# Fitting a nanobody to a T9SS type A sorting domain-containing protein

How does a binder grip a surface where greasy side chains, backbone groups and charges lie side by side? Covering the nonpolar parts is favourable, but any polar group that loses its water needs a new partner. That problem is posed by a patch of strands and loops on the target, a T9SS type A sorting domain-containing protein from the Bacteroidota/Chlorobiota group.

Target sequence: MTACDSQQQQDEFVSSASDTPSGFVRTDSNGAIVDDDKDDWRIAPIYGGKVRLDPPYPNPATVDFVTIPVTILEFNSIQGGLSLRARDASGNLRTLDDILDSSDPGAYIFRFSPALLARTGLIRLFIFDRLGELVSYGDLMVE

Starting nanobody (VHH) sequence: QVQLQESGGGLVQAGGSLRLSCAASGNIDSIHAMGWYRQAPGKEREFVAAIWNSGSTVYADSVKGRFTISRDNAKNTVYLQMNSLKPEDTAVYYCASWNRRYWGQGTQVTVSS

Predicted structure:
């Protein structure tokens, strides 16, 4: 393994997060996948084996809170917590929810109201660590 | 308030099996996931397995293929079937909800060689 392989993969992952959303993982109110999109909610290469995400539910989102399941697999694998964000109308990333104490492994959730997004349609969400590194991204359909 | 109660721990010889149970009571409508954690003396608490409301399961690499997490929704109970036990599996096993918000009291598992 060369030192450049994992950083190159990470750079490509970050670049892909800027692509225009084109689909989403459809889920029911319990989180079961109804229609999959394998490009969504993948884990960044630098976090492989350390974090797993399950897709947001329900997706499409309506009036109820949306839940994003996060499983942290290793002690101290996440730098100071995780932040779920989306871009506002000015293009600035705004926080929807935080997982502030992620040093311990376990099952965690992000949970937020779709009203925070202030729009409908297909919206890309991002998950960052506290140092600003991209952990995952994926799309939510807001109806 | 959610209360979690583990049971099923004990002493077992290496290669043996145990089944742990975690019964949840209280305001359980808000539970998204349940999981098992373990802590050996002098070590950090370690993730073992989790099961989400969707039925999705996650395992630590050290237990994959040997441990199985499952859920009985009618009983609000999560199980950890532990097979092919090794002395390294010796620990206090804890049941916990998502975000590590509610914890059981722990049950001791001791695997003798």
């Amino acid at each position: 393994m060369t030192a450049c392989d994992s950083q190159q993969q990470q750079d490509e992952f970050v670049s892909s997060a800027s692509d225009t959303p084109s689909g989403f993982v459809r889920t029911d109110s319990n989180g079961a996948i109804v229609d999959d999109d394998k490009d969504d909610w993948r884990i960044a290469p630098i976090y492989g084996g350390k974090v797993r995400l399950d897709p947001p539910y329900p997706n499409p989102a309506t009036v109820d809170f949306v839940t994003i399941p996060v499983t942290i697999l290793e002690f101290n694998s996440i730098q100071g917590g995780l932040s779920l964000r989306a871009r506002d109308a000015s293009g600035n990333l705004r926080t929807l929810d935080d997982i502030l104490d992620s040093s311990d492994p376990g099952a965690y959730i992000f949970r937020f109201s779709p009203a925070l997004l202030a729009r409908t349609g297909l919206i890309r969400l991002f998950i960052f660590d506290r140092l600003g590194e991209l952990v995952s991204y994926g799309d939510l359909m807001v109806e | 308030q959610v209360q979690l109660q583990e049971s099923g721990g004990g002493l077992v010889q290496a290669g043996g099996s145990l089944r742990l149970s975690c019964a949840a009571s209280g305001n359980i409508d808000s539970i998204h996931a349940m999981g098992w954690y373990r802590q050996a003396p002098g070590k950090e608490r370690e993730f073992v397995a989790a099961i989400w409301n969707s039925g999705s399961t996650v395992y630590a690499d050290s237990v994959k293929g040997r441990f199985t997490i499952s859920r009985d929704n009618a009983k609000n109970t999560v199980y950890l079937q532990m097979n092919s036990l090794k002395p390294e599996d010796t620990a206090v096993y804890y049941c916990a909800s998502w975000n590590r918000r509610y914890w059981g009291q722990g049950t001791q598992v001791t695997v003798s060689s």

All structures and effects on binding here are computed estimates, presumably reasonable, rather than measurements. Numbering is sequential along each chain, not by an antibody scheme. Each trial alters the running best, initially the starting nanobody, and substitutions always refer to the binder.

## Trial 1: N53T/W98I

In what direction, if any, would N53T/W98I move binding?

Result: Sharply downward, in the prediction. Beforehand, binder N53 in CDR2 grazes target N30, and W98 in CDR3 rests on target I109. Afterwards the binder cannot be placed reliably, so no new contacts explain the loss, and neither substitution can be blamed alone. The starting design stays.

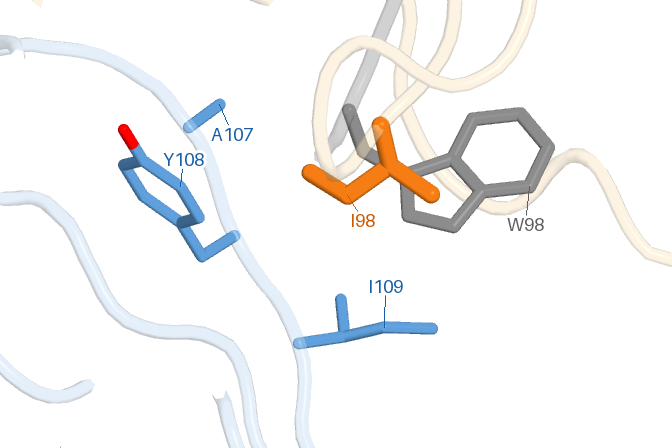
W98I is shown near target A107, Y108 and I109, with the old side chain gray, the new one orange and target residues blue. Dashes in these pictures mark polar contacts in a single prediction; the description keeps to bonds found in a majority of the models.

## Trial 2: W52F/T57D

Does the nanobody bind better with W52F/T57D?

Result: Yes, it is predicted to bind better. In CDR2, binder W52 lies against target P69, V70, A107 and I109 and hydrogen-bonds to T71. The smaller phenylalanine keeps P69 and A107. Binder D57 retains threonine's backbone hydrogen bond to target R52 and brings a negative charge that may suit that arginine.

Elsewhere, binder Y37 gains a hydrogen bond to the target P105 backbone and binder R100 a salt bridge with target D101, while binder S54 loses its backbone bond to target N30. This trial cannot divide the credit, and both substitutions carry forward.

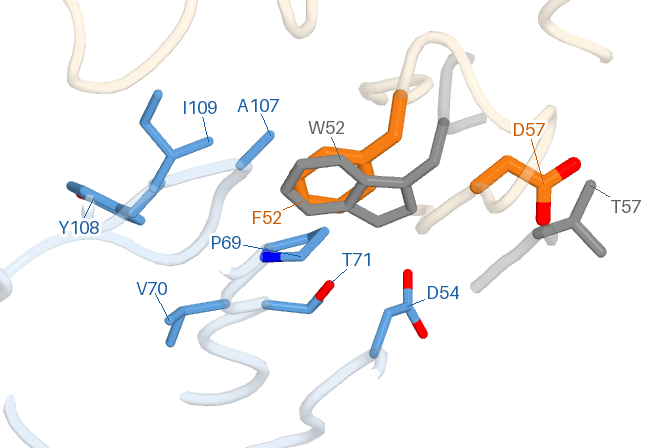
W52F/T57D is shown with target D54, P69, V70, T71, A107 and I109.

## Trial 3: A33Y/F52Q

Does A33Y/F52Q improve complementarity at the interface?

Result: No, modelled binding worsens. Binder A33 in CDR1 hardly reaches target A107, whereas tyrosine meets P69, A107 and I109 and hydrogen-bonds to T71. Binder Q52 keeps target P69, loses A107 and bonds to target D54, which loses its bond with binder S56. Crowding or the loss of the phenyl ring may outweigh the new contacts. Neither substitution is kept.

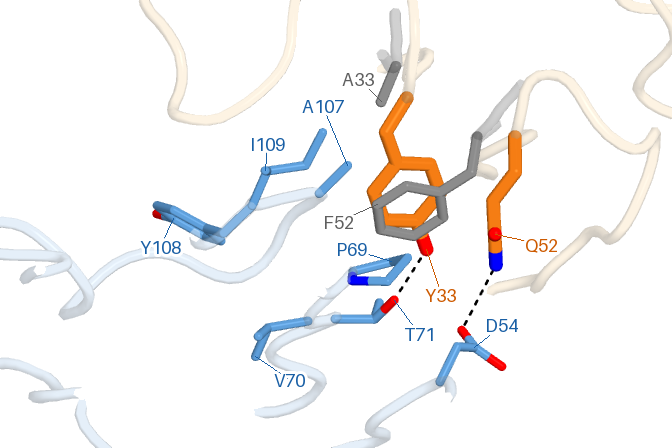
A33Y/F52Q is shown with target D54, P69, T71, A107 and I109.

## Trial 4: N99S

Compared with the running best, does the N99S version have improved binding?

Result: No, predicted binding declines. Binder N99 in CDR3 pairs backbone to backbone with target A107, leans on Y108 and hydrogen-bonds to the I109 backbone. Serine preserves the A107 and Y108 contacts but loses the bond to I109, probably because it is too short. N99 stays.

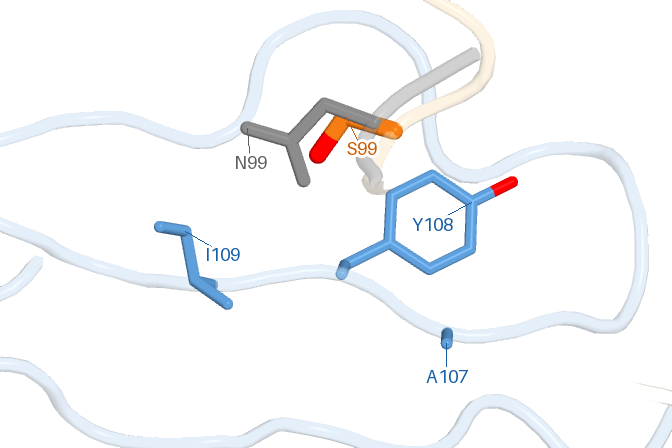
N99S is shown beside target A107, Y108 and I109.

## Trial 5: W98L

What verdict would you give W98L?

Result: Strongly unfavourable; computed binding drops steeply. Binder W98 lies against target I109, but with leucine no dependable bound arrangement emerges. Leucine is also hydrophobic, so greasiness alone appears insufficient here, and shape may matter. The substitution is discarded.

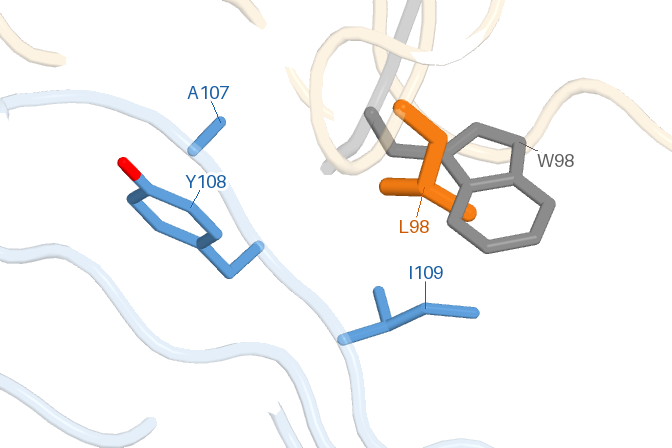
W98L is shown beside target A107, Y108 and I109.

## Trial 6: F52R

Is F52R likely to make the binder stickier?

Result: No, it is expected to be less sticky. Like phenylalanine, the arginine contacts target P69 and A107. It adds a salt bridge with target D54 and hydrogen bonds to T71 and the V70 and Y108 backbones. However, binder S56 loses its bonds to target R52 and D54. The new bonds may not repay that loss and the cost of stripping water from a charge. F52 stays.

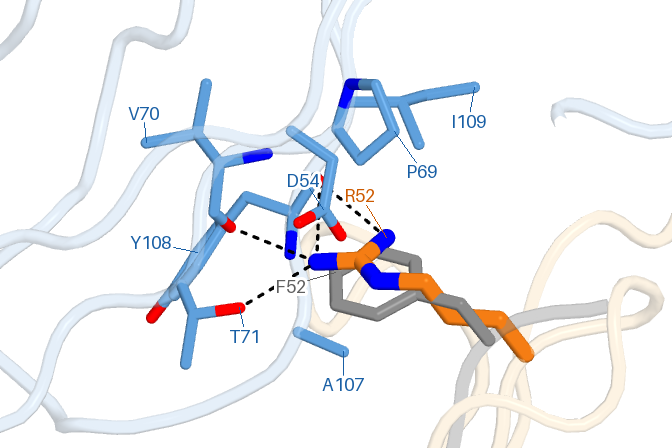
F52R is shown among target D54, P69, V70, T71, A107 and Y108.

## Trial 7: N99L

Which way, if any, would N99L move binding?

Result: Far downward, as modelled. Binder N99 engages target A107, Y108 and I109, while the leucine version has no trustworthy placement. Leucine is about the size of asparagine, but its side chain cannot hydrogen-bond. Together with N99S, this suggests that the position needs both reach and polarity. N99 is retained.

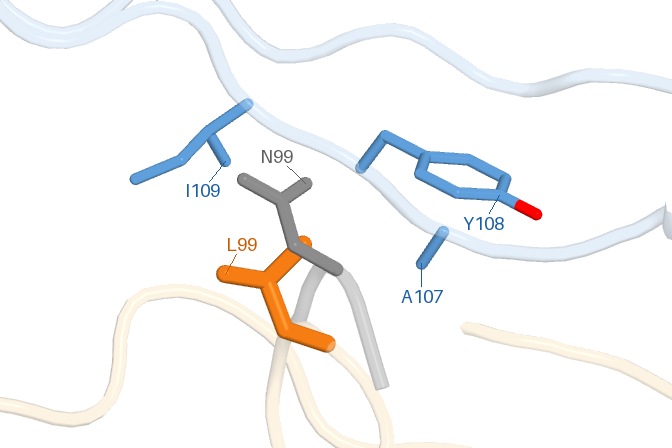
N99L is shown near target A107, Y108 and I109.

## Trial 8: F52W/S54G

Does the nanobody bind better with F52W/S54G?

Result: No, predicted binding is much worse. Tryptophan extends beyond target P69 and A107 to V70, Y108 and I109, and bonds to T71. Binder S54 skims target N30 and D54, whereas glycine skims only N30. Binder S56 also loses its bond to target R52. The larger ring or glycine's flexibility could unsettle CDR2, but their effects are not separated. Both are dropped.

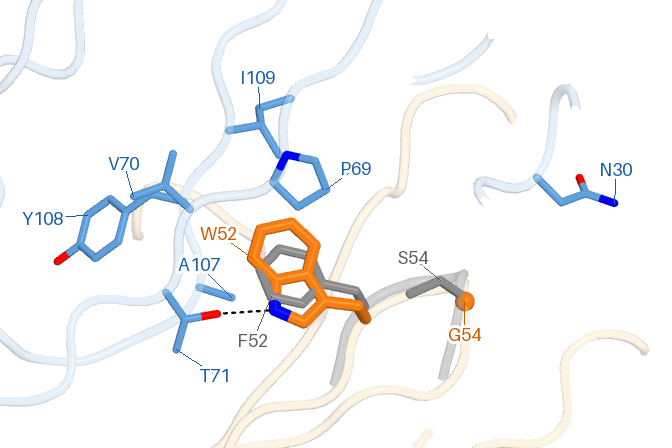
F52W/S54G is shown with target N30, P69, V70, T71, Y108 and I109.

## Trial 9: S54T

Does S54T improve complementarity at the interface?

Result: Yes, computed binding improves. Binder S54 only brushes target N30 and D54, but threonine settles against target Y57. Its extra methyl group plausibly offers that aromatic ring a small nonpolar surface while preserving the hydroxyl. S54T joins the running best.

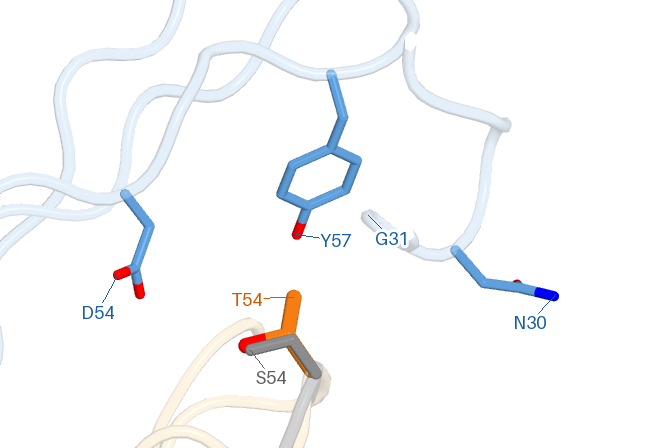
S54T is shown with target N30, G31, D54 and Y57.

## Trial 10: D57T

Set against the running best, does the D57T version have improved binding?

Result: No, binding is predicted to decline. Binder D57 makes a backbone hydrogen bond to target R52, and returning to threonine leaves only a glancing contact. Threonine makes that bond in the starting design, so aspartate's advantage may lie in its attraction to the positive arginine. D57 stays.

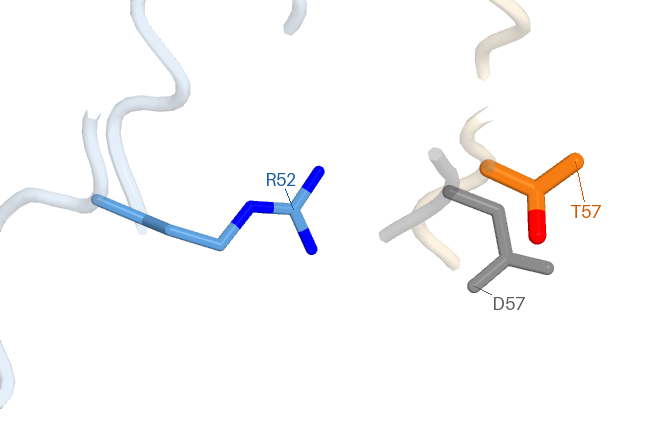
D57T is shown beside target R52.

## Trial 11: A33L/W98Y

What is the verdict on A33L/W98Y?

Result: Unfavourable; modelled binding goes down. Leucine turns alanine's faint touch on target A107 into packing against A107, Y108 and I109. Tyrosine keeps tryptophan's contact with target I109 and adds R111. Meanwhile, binder Y37 and F47 lose their contacts with target P105, and binder H32 leaves target I109. The binder seems to shift, though the cause cannot be assigned to either substitution. Neither is kept.

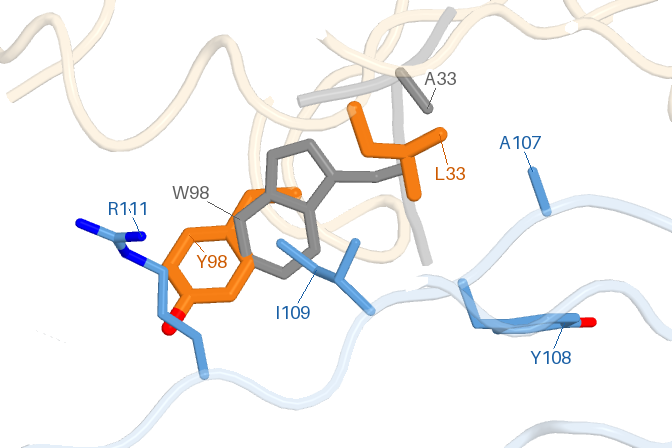
A33L/W98Y is shown with target A107, Y108, I109 and R111.

## Trial 12: W98A

Is W98A likely to make the binder stickier?

Result: Yes, it is predicted to be stickier. Alanine contacts target I109 just as tryptophan does, so the contacts do not explain the gain. Perhaps a compact side chain lets CDR3 settle against the target strand more easily than a large ring or a branched hydrocarbon does. W98A carries forward.

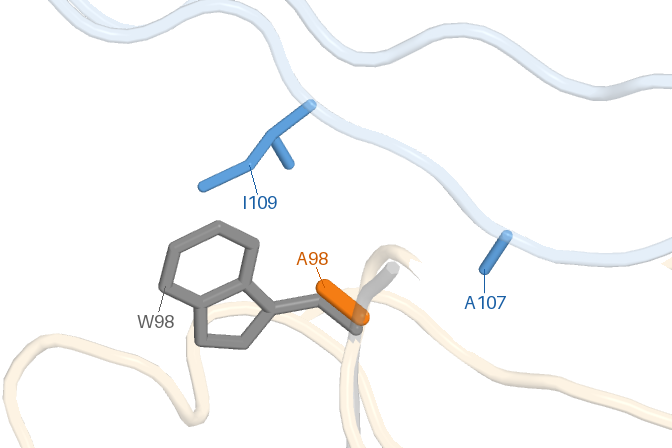
W98A is shown beside target A107 and I109.

## Trial 13: A33M

In what direction, if any, would A33M move binding?

Result: Steeply downward, by prediction. Methionine presses on target A107, which alanine scarcely meets. Binder N99 loses its backbone pairing with that same residue, binder Y37 its bond to target P105, and binder F52 the contact it now has with target I109. Every larger residue tried at binder position 33 accompanies loss of the Y37 bond to P105, suggesting that bulk here displaces its neighbours. A33 stays.

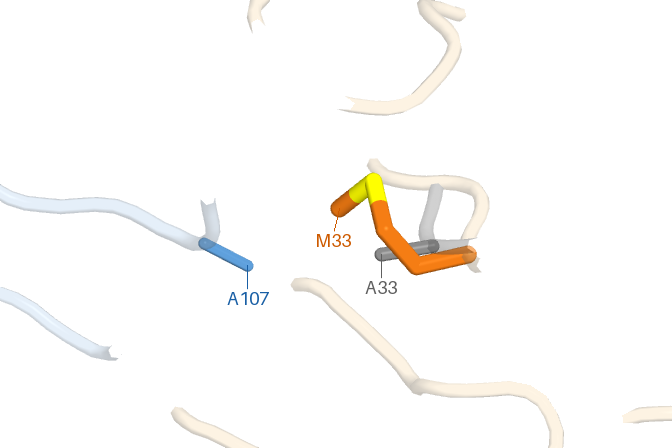
A33M is shown beside target A107.

## Trial 14: A98N

Does the nanobody bind better with A98N?

Result: No, predicted binding is about the same. Both alanine and asparagine sit against target I109. A modest polar side chain is apparently tolerated, so the position does not seem to depend on hydrophobic burial. Since asparagine is close to leucine in size, size alone probably does not explain W98L either. A98 stays.

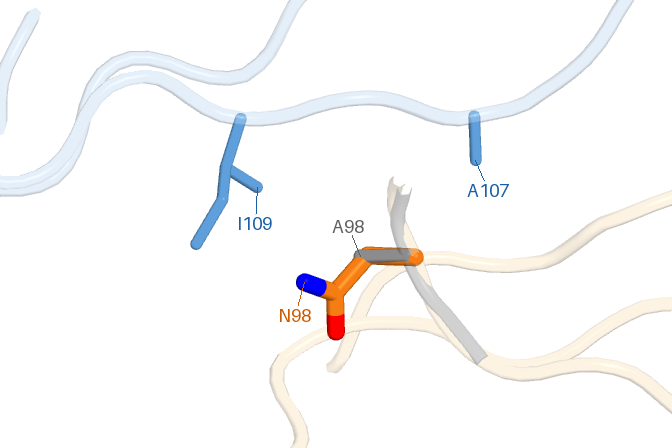
A98N is shown near target A107 and I109.

## Trial 15: H32F

Does H32F improve complementarity at the interface?

Result: No, computed binding is essentially unchanged. Binder H32 in CDR1 lies against target I109 and R111. Phenylalanine also reaches target Y57 and T67, while binder N53 gains a hydrogen bond to target Y57 and binder A50 meets target A107. The contacts do not show why this wider footprint brings no benefit. H32 stays.

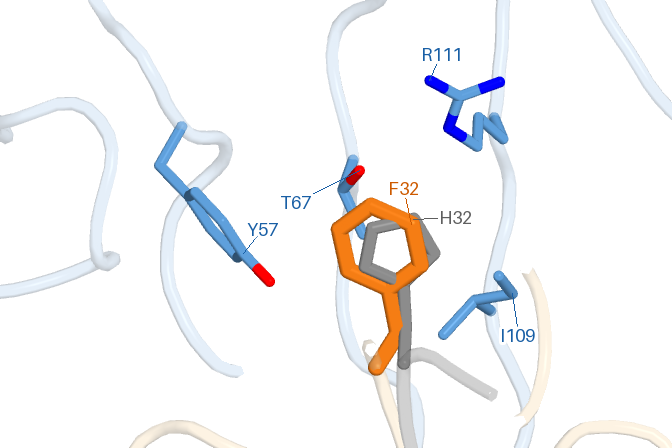
H32F is shown with target Y57, T67, I109 and R111.

## Trial 16: A50W

Relative to the running best, does the A50W version have improved binding?

Result: No, modelled binding declines. Binder A50 in CDR2 is only just in touch with target A107, whereas tryptophan spreads over T71, P105, G106 and A107. In exchange, binder F47 loses target G106 and binder A98 loses target I109. The large ring may act as a wedge between surfaces that already fit. A50 stays.

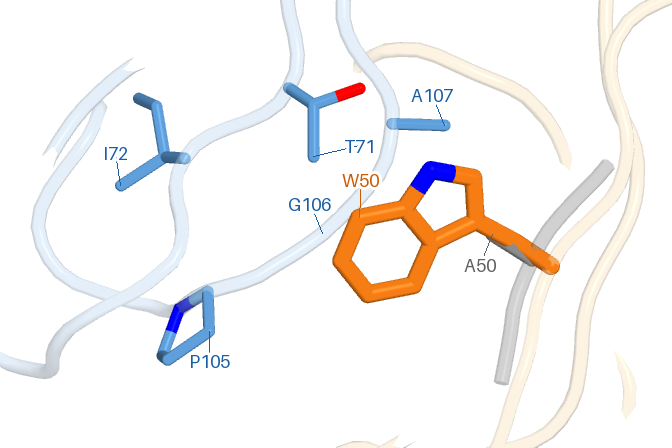
A50W is shown with target T71, I72, P105, G106 and A107.

## Trial 17: H32Y

What verdict would you give H32Y?

Result: Neutral; predicted binding is roughly flat. Tyrosine keeps histidine's contacts with target I109 and R111, adds Y57 and T67, and hydrogen-bonds to R111. That bond may merely replace one with water, and the position seems indifferent among the rings tried. The running best is unchanged.

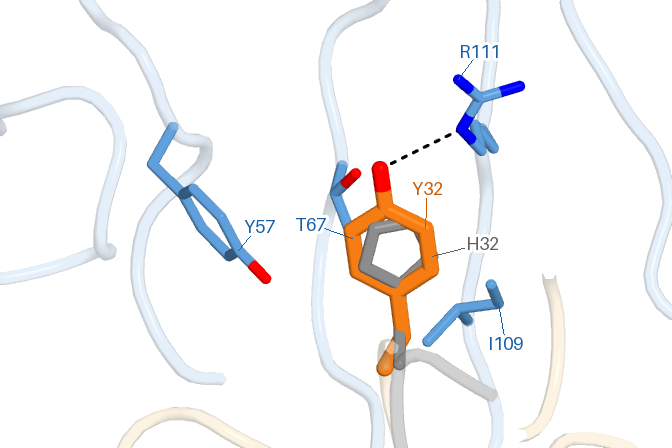
H32Y is shown among target Y57, T67, I109 and R111.

## The resulting design

The overall best carries W52F/S54T/T57D/W98A. It is predicted to bind far better than the starting nanobody, and its interface is modelled with confidence.

Final sequence: QVQLQESGGGLVQAGGSLRLSCAASGNIDSIHAMGWYRQAPGKEREFVAAIFNTGSDVYADSVKGRFTISRDNAKNTVYLQMNSLKPEDTAVYYCASANRRYWGQGTQVTVSS

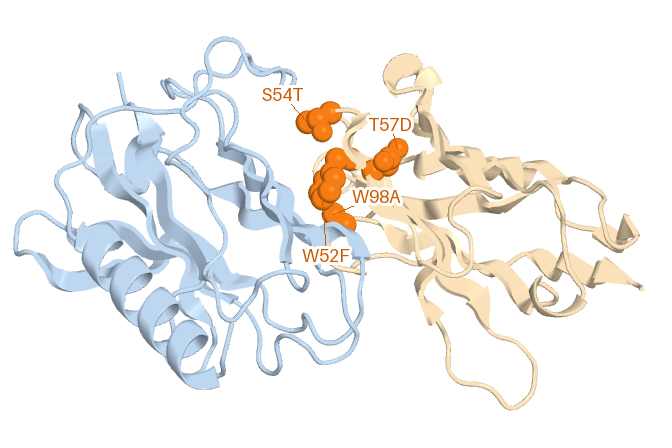
The whole final complex is shown with the target pale blue, the binder pale orange and the side chains that differ from the start as orange spheres.

## What does this target want from a binder?

The predictions favor a CDR3 that hydrogen-bonds to the target strand from A107 to I109. Asparagine at binder position 99 supplies the reach and polarity, with alanine or asparagine beside it at 98. On the adjoining target loop, binder R100 pairs with D101 and D104. In the framework, R45 pairs with target D104, Y37 bonds to the target P105 backbone, and F47 covers target P105 and G106. These loop-binding residues are not themselves varied.

In CDR2, the favored combination is phenylalanine at 52 against target P69, A107 and I109, threonine at 54 against target Y57, and aspartate at 57 near target R52. Binder S56 bonds to target R52 and D54, and binder V58 rests on target T71. In CDR1, histidine, phenylalanine and tyrosine serve about equally at 32.

The predictions argue against bulk at binder positions 33 and 50, arginine at 52, leucine at 98, and serine or leucine at 99. Across this site, they favor side chains that preserve the existing hydrogen bonds and packing over those that add contacts by displacing them.